Mutating a minibinder against an RCK N-terminal domain-containing protein

The starting design is a 73-residue minibinder that rests three strands, a loop and its first helix against the target, an RCK N-terminal domain-containing protein from Halodesulfurarchaeum.

Starting design: SNYYEEYYDEENEFRYVVEDGEVKNFEVFVPDDPTPEELERKRRIYRILREFLKKNPSLEAFKEFIRENLKKQ

Target: MGPDRGLEAALAAHDVTTTRIETPASAADLDAAEIDDASLFFITDGAEATLIPVAREQHPDLRIVWYATQAVPEFVTRQLDLGVDPRLADAAVLVEEQLQALES

All structures and binding effects described here are computed rather than measured. Residues belong to the binder unless labelled as the target's.

On the strands, Y4 and E19 meet target R78, while R15 and E27 hydrogen-bond to the backbone of target V72. V28, V30, L39, R43 and Y46 gather around the target stretch from V84 to D90. Further along the helix, R50 forms a salt bridge with target E97. Each trial is compared with the parent sequence, meaning the best design up to that point.

Trial 1. Q: How does N2->M/F29->L rate as a change to binding? A: It is predicted to be beneficial. Loop position 2 has no stable contact with the target before or after. In the loop following the third strand, F29 rests on target A71, whereas leucine finds no lasting partner. The contacts do not explain the gain. Both mutations enter the parent sequence.

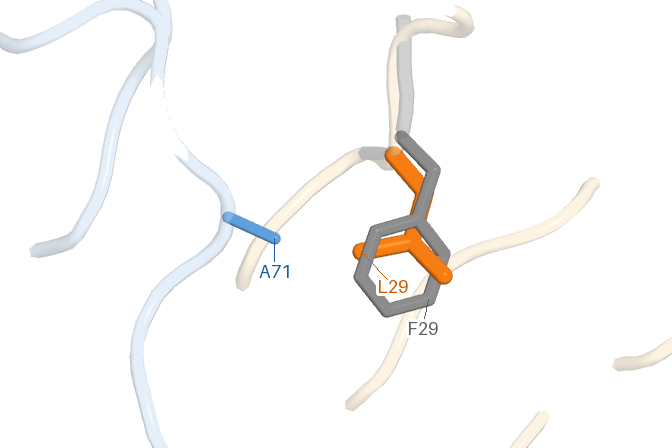
F29->L beside target A71, with the old side chain in gray, the new one in orange and the target in blue. Throughout, dashed lines are the polar contacts of just the one model drawn; only those that persist from model to model count as bonds in the text.

Trial 2. Q: If V30->R/R50->M is introduced, what happens to binding? A: Predicted binding decreases. In the loop, V30 lies against target D85, R87 and L88. Arginine adds a salt bridge to target D85 and a hydrogen bond to the backbone of target T69, but leaves target L88 and brings positive charge near target R87. M50 trades the salt bridge with target E97 for packing against target L82 and E97. Repulsion and lost nonpolar contact may outweigh the new bonds. Neither mutation is kept.

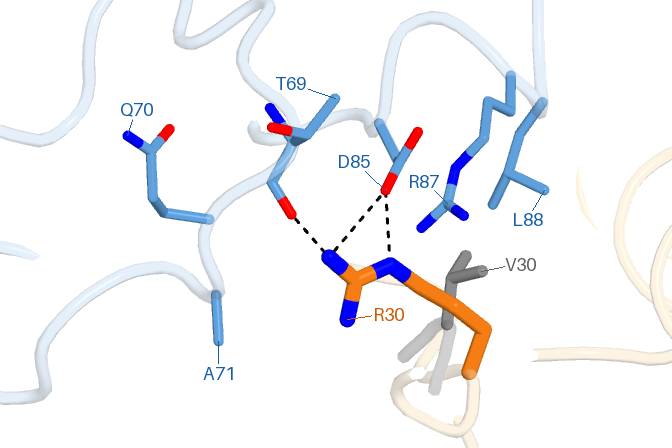
V30->R among target residues including T69, D85, R87 and L88.

Trial 3. Q: Does Y4->D/F26->V weaken binding? A: No, computed binding looks about the same. On the first strand, aspartate gives up the tyrosine's contact with target R78. On the third, position 26 only grazes target L82 and G83 with either side chain, while neighboring N25 moves its hydrogen bond from the backbone of target L80 to that of target D81. Neither ring appears essential in this setting, and the parent sequence is unchanged.

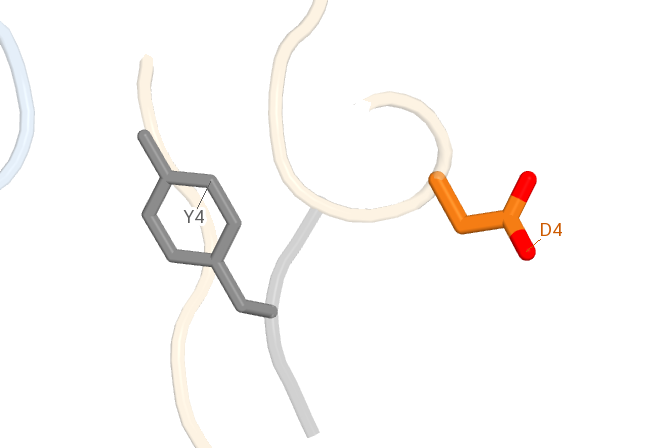
Y4->D, with the old binder laid onto the new pose and no target residue near enough to draw.

Trial 4. Q: Would K24->N/Y46->Q damage the interface? A: Yes, binding is predicted to suffer greatly. K24, on the third strand, only brushes target D81, but Y46 on the helix lies against target V84, L88 and A89. The variant cannot be placed reliably, so its contacts are unknown. Polar glutamine is plausibly a poor substitute for a ring on this nonpolar patch, though it is not tested alone. The pair is dropped.

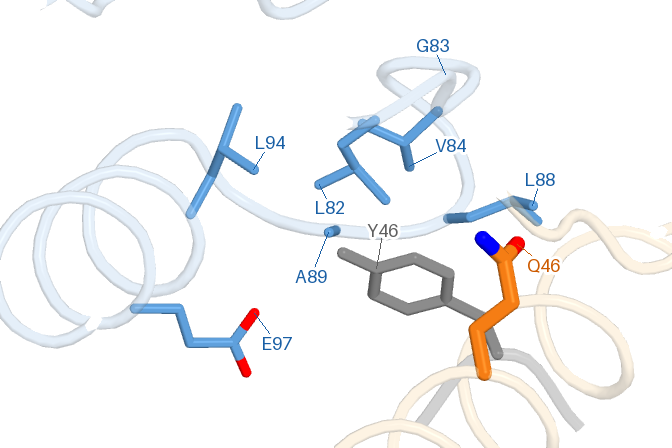
Y46->Q, with the variant laid onto the earlier design's pose near target V84, L88, A89 and E97.

Trial 5. Q: How does E27->M/Y46->I rate for binding? A: Harmful, according to the prediction. On the third strand, methionine touches target V72, T77 and G83 but loses the hydrogen bond that E27 makes to the backbone of target V72. I46 keeps only target L88 from the patch that tyrosine covers. Either the missing bond or the reduced coverage could be responsible, and the parent sequence stands.

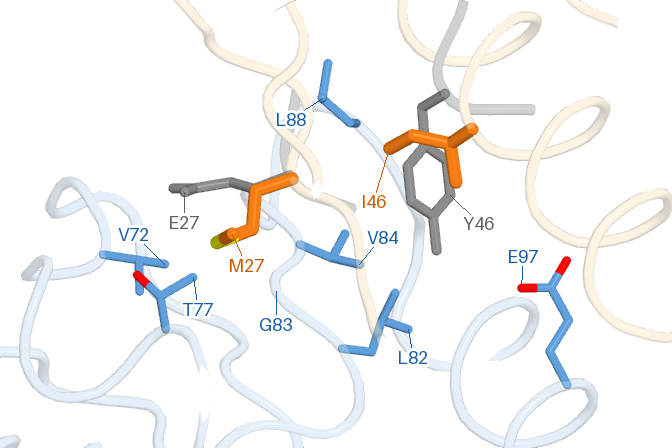
Y46->I and E27->M with target residues including V72, T77, G83, V84 and L88.

Trial 6. Q: What happens to binding with Y4->S/E27->K? A: It is expected to decrease. Serine replaces the tyrosine's packing against target R78 with hydrogen bonds to the same residue. K27 lies against target V72 and G83, but the hydrogen bond to the target backbone disappears. A lysine side chain cannot accept a hydrogen bond as glutamate does, which may contribute to the loss. Both mutations are set aside.

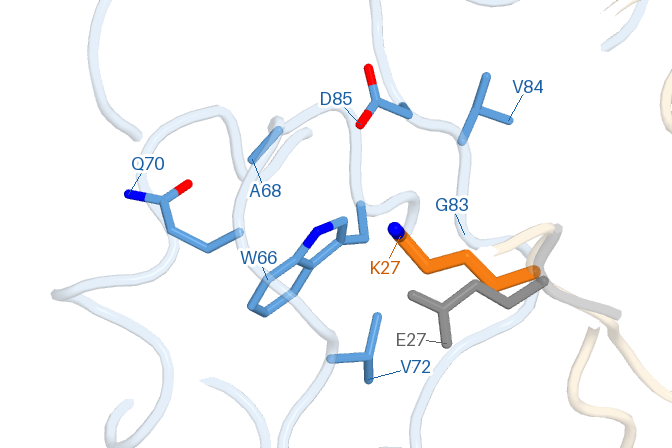
E27->K among target residues including V72, G83 and D85.

Trial 7. Q: Does Y4->W/Y46->D weaken binding? A: Yes, the predicted loss is large. In the parent sequence, Y4 leans on target R78 and Y46 covers target V84, L88 and A89. No dependable arrangement emerges for the variant. Tryptophan keeps position 4 aromatic, whereas aspartate offers a short, charged side chain to a nonpolar surface, making position 46 the likelier cause. Neither is carried forward.

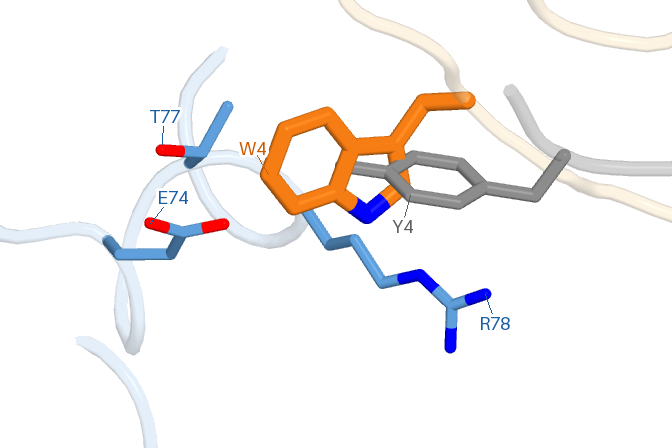
Y4->W, with the variant laid onto the earlier design's pose beside target E74, T77 and R78.

Trial 8. Q: Is the interface damaged by N25->V/V30->K? A: Yes, modelled binding suffers. On the third strand, N25 hydrogen-bonds to the backbone of target L80 and touches target D81, while valine merely skims target L82 and G83. K30 loses the valine's hold on target D85, R87 and L88, although L29 now reaches target D85. Contact thins at both sites, so either could matter. The parent sequence is retained.

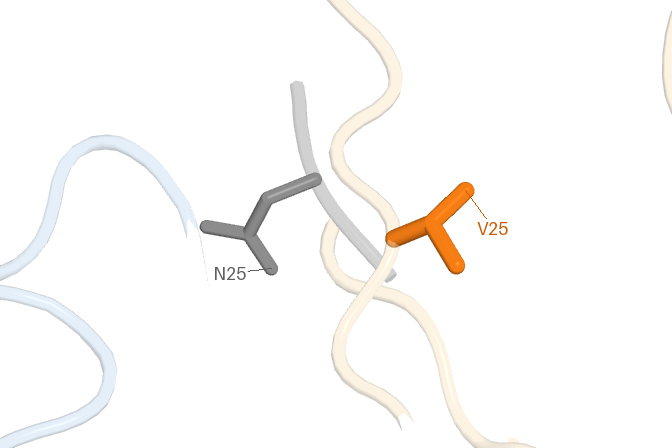
N25->V, with the old binder laid onto the new pose and no target residue within drawing range.

Trial 9. Q: How does L39->I/R50->M rate as a modification? A: The predicted effect on binding is beneficial. Both sites are on the first helix, and I39 rests against target R87 as leucine does. R50 pairs with target E97 but sits near the positive target R63. Methionine gives up that salt bridge, removes the like-charge pairing and lies against target L82 and E97. This trade may help, though neither mutation is isolated. The result also points toward V30->R as the liability in trial 2. I39 and M50 join the parent sequence.

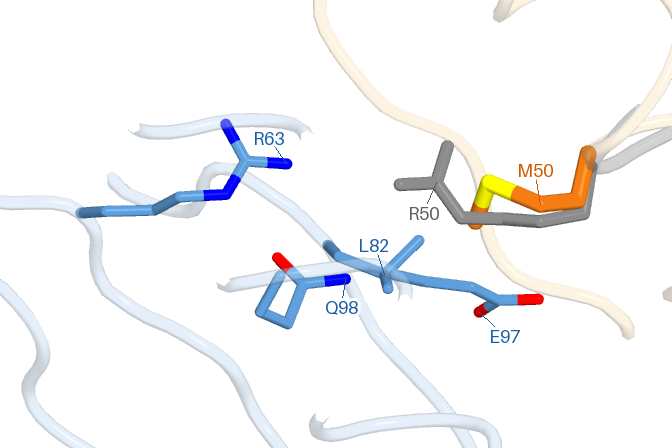
R50->M with target R63, L82, E97 and Q98.

Trial 10. Q: If V17->T is introduced, how does binding respond? A: Computed binding increases. On the second strand, V17 presses against target T77, while the similarly sized but more polar threonine hardly reaches it. Elsewhere, E19 gains a salt bridge with target R78, E51 no longer sits close to the like-charged target E97, and E6 loses a hydrogen bond to target T77. The benefit belongs to this mutation but may be indirect. T17 is kept.

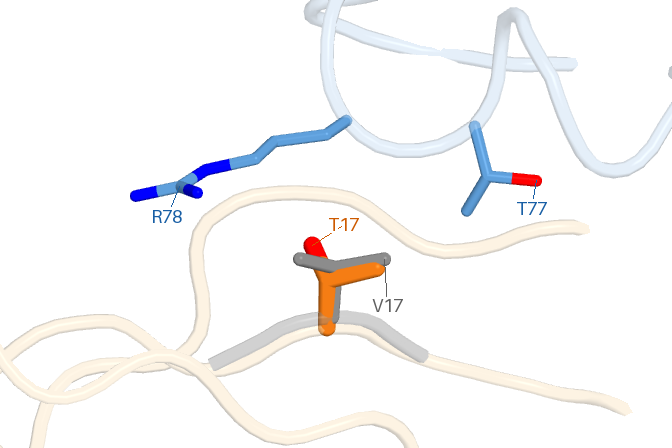
V17->T beside target T77 and R78.

Trial 11. Q: Does F26->Y/Y46->E weaken binding? A: Yes, predicted binding falls sharply. In the current parent sequence, F26 lies against target L82 and shares a backbone-to-backbone hydrogen bond with target G83. Y46 contacts target V84 and A89 and hydrogen-bonds to target E97. The variant's placement is too uncertain to read, but glutamate would remove the ring and could repel target E97, which fits the other losses involving position 46. The pair is discarded.

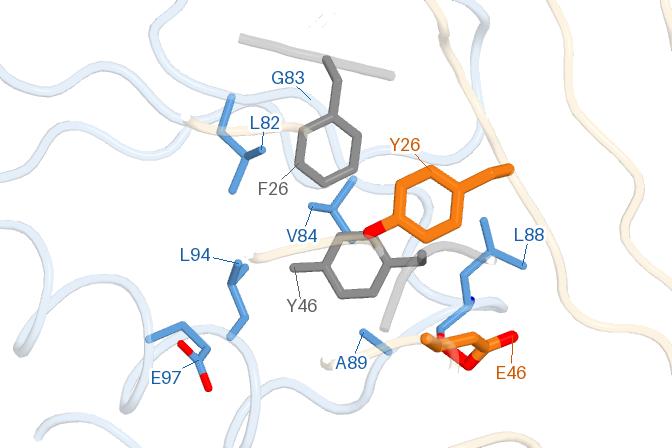
Y46->E and F26->Y with target residues including L82, G83, V84, A89 and E97.

Trial 12. Q: Would I39->W damage the interface? A: Yes, binding is expected to suffer badly. Isoleucine touches target R87, and tryptophan reaches target L88 as well. However, K42 loses target L88, R43 loses its salt bridge with target D90, and E27 loses target G83. The bulky ring probably disturbs how the helix sits, costing more than its added contact provides. I39 stays.

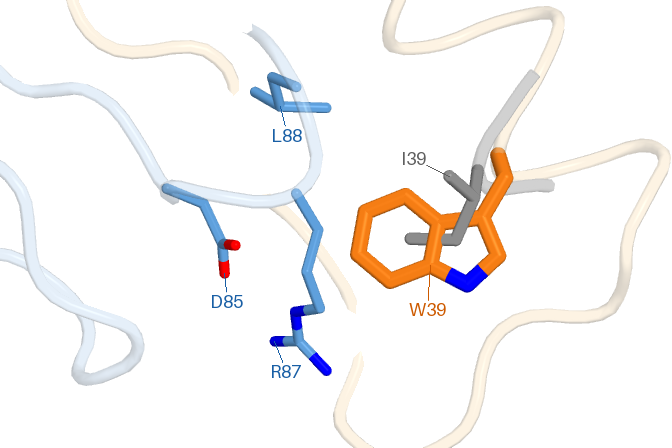
I39->W beside target D85, R87 and L88.

Trial 13. Q: How does F26->I rate as a change to binding? A: It is computed to be harmful. The packing against target L82 and the backbone bond with target G83 fade to glancing contact, and N25 shifts its hydrogen bond from target L80 to target G83. A side chain that branches near the backbone may unsettle this strand pairing. Valine, tolerated alongside Y4->D in trial 3, is also branched, but that parent sequence has no such bond at position 26 to lose. F26 remains.

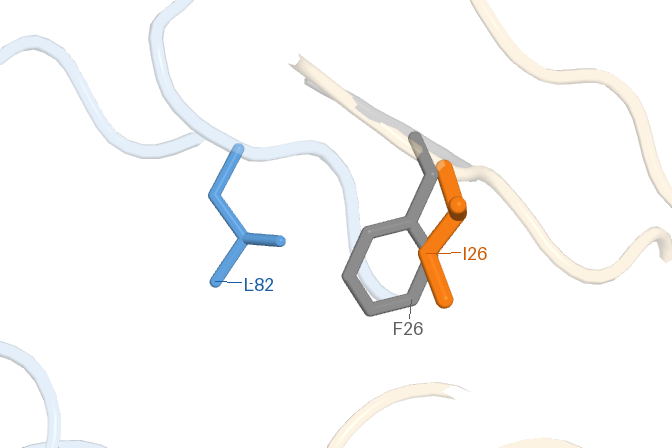
F26->I next to target L82.

Trial 14. Q: What does introducing Y4->Q/E27->I do to binding? A: Binding is predicted to decrease. Q4 stays against target R78 and adds a hydrogen bond through its own backbone, while E6 replaces E19 as that arginine's salt-bridge partner. I27 adds contact with target T77 but forfeits the hydrogen bond to the backbone of target V72. Methionine and lysine lose it too, suggesting that the bond matters, although each comes with another mutation. The parent sequence stands.

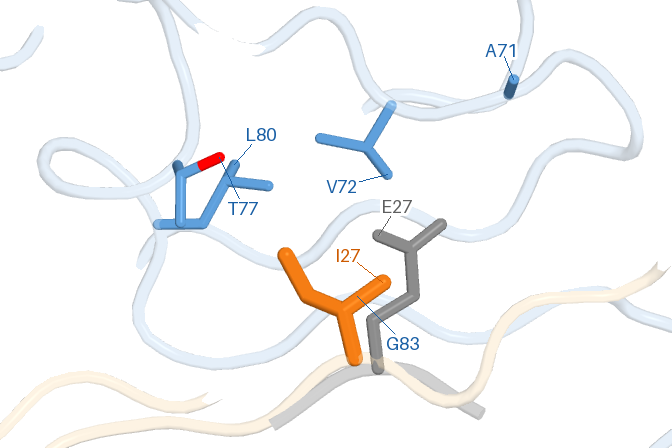
E27->I with target A71, V72, T77, L80 and G83.

Trial 15. Q: Does V28->W/M50->W weaken binding? A: Yes, by a wide margin in the prediction. On the third strand, W28 contacts target L88 just as valine does. On the helix, W50 keeps target E97 but exchanges target L82 for target A101. The large rings may fit poorly where smaller side chains suffice, though the contacts alone do not account for so large a loss. Neither is adopted.

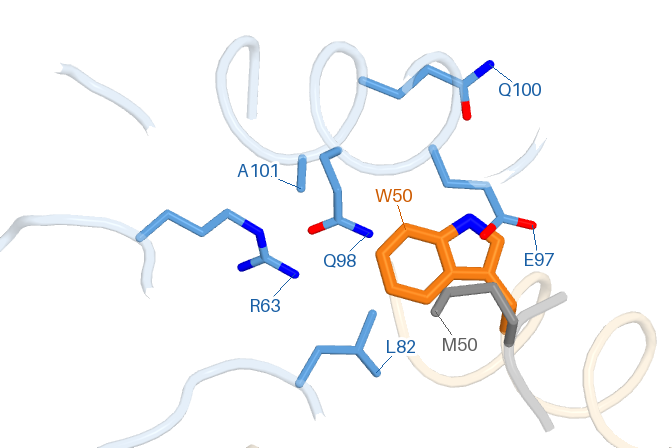
M50->W among target residues including R63, L82, E97 and A101.

Trial 16. Q: Is the interface damaged by V28->R? A: Yes, modelled binding suffers severely. Arginine still touches target L88, but E19 loses its salt bridge with target R78, and N25 loses both its hydrogen bond and its packing with target L80. A long, charged side chain facing a leucine may displace the surrounding strands. V28 is retained.

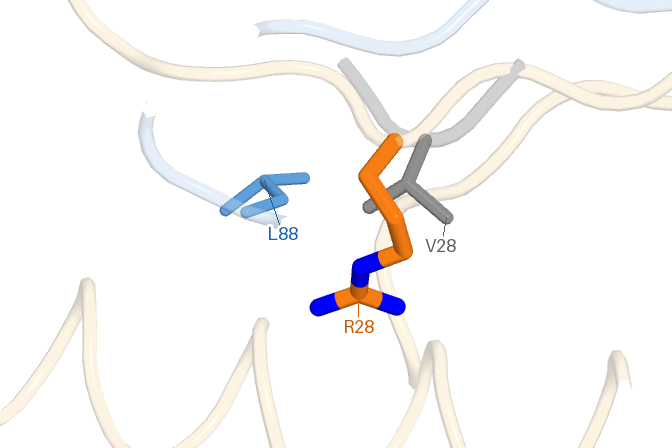
V28->R next to target L88.

Trial 17. Q: How does R43->Y rate for binding? A: It is predicted to be very harmful. From the helix, R43 hydrogen-bonds to the backbone of target R87, lies along target L88 and forms a salt bridge with target D90. Tyrosine only brushes target L88, and a new salt bridge between R47 and target E97 evidently fails to compensate. Arginine's nonpolar stem and charged tip appear well matched to this site, and R43 stays.

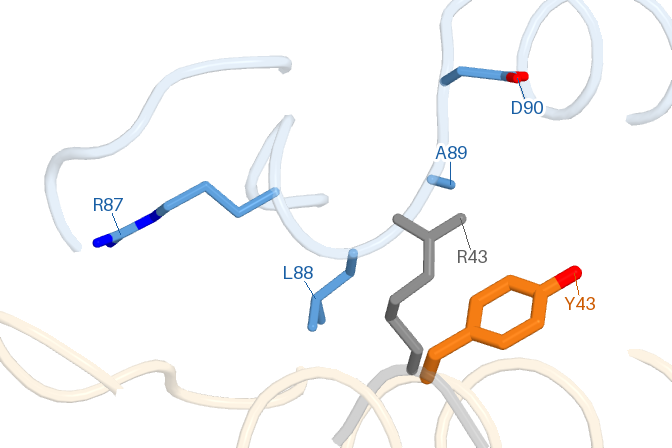
R43->Y with target R87, L88, A89 and D90.

Trial 18. Q: If N25->S/K54->I is introduced, what happens to binding? A: Predicted binding increases. S25 keeps contact with target D81 but gives up the asparagine's hydrogen bonds to the backbone of target T77 and L80. On the helix, K54 scarcely reaches target Q100, whereas isoleucine settles against target E97 and Q100. Packing along the carbon portions of those polar side chains may outweigh the lost bonds, but the mutations are not tested separately. Both are kept.

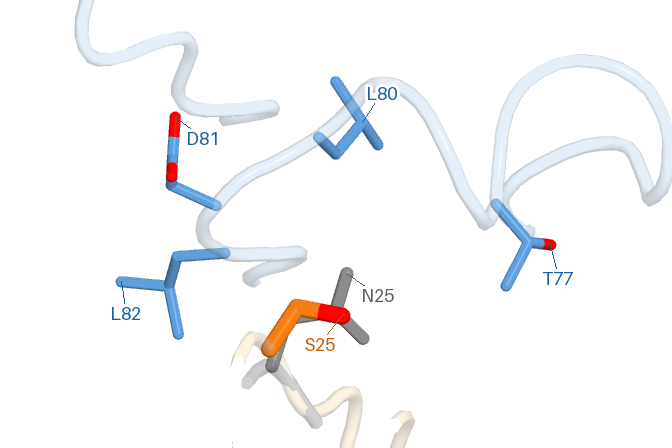
N25->S with target T77, L80, D81 and L82.

The best design overall comes from trial 18 and carries N2->M/V17->T/N25->S/F29->L/L39->I/R50->M/K54->I. It is predicted to bind far better than the starting design, and its interface is modelled with confidence.

Final design: SMYYEEYYDEENEFRYTVEDGEVKSFEVLVPDDPTPEEIERKRRIYRILMEFLIKNPSLEAFKEFIRENLKKQ

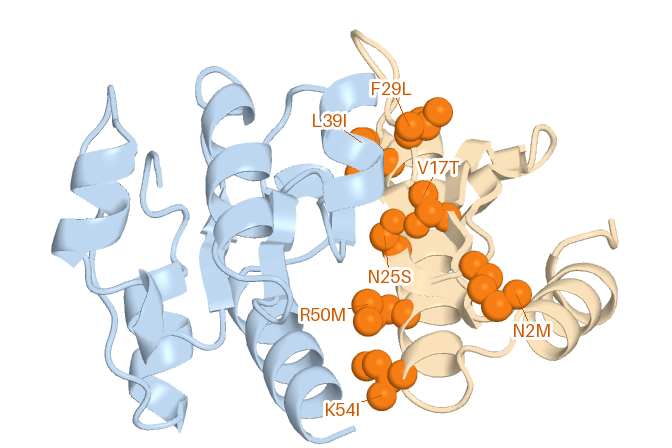
The whole final complex, with the target in pale blue, the binder in pale orange and the side chains that differ from the start as orange spheres.

The predictions favor a binder that closely fits the target stretch from L82 to D90. On the helix, they favor arginine at 43 to reach target D90 and the backbone of target R87, tyrosine at 46 to cover target V84 and A89, and a medium-sized aliphatic residue at 39. Nonpolar methionine at 50 and isoleucine at 54 appear to suit the surface around target E97, though each succeeds as part of a pair.

On the strands and the adjoining loop, the predictions favor threonine at 17, phenylalanine at 26 against target L82, and compact valine at 28 against target L88. Paired mutations also point to valine at 30 and to a hydrogen-bond acceptor such as glutamate at 27, facing the backbone of target V72. The changes to avoid, by these predictions, are bulky side chains at 28 or 39, positive charge at 28 or 30, and loss of the arginine at 43 or the ring at 46.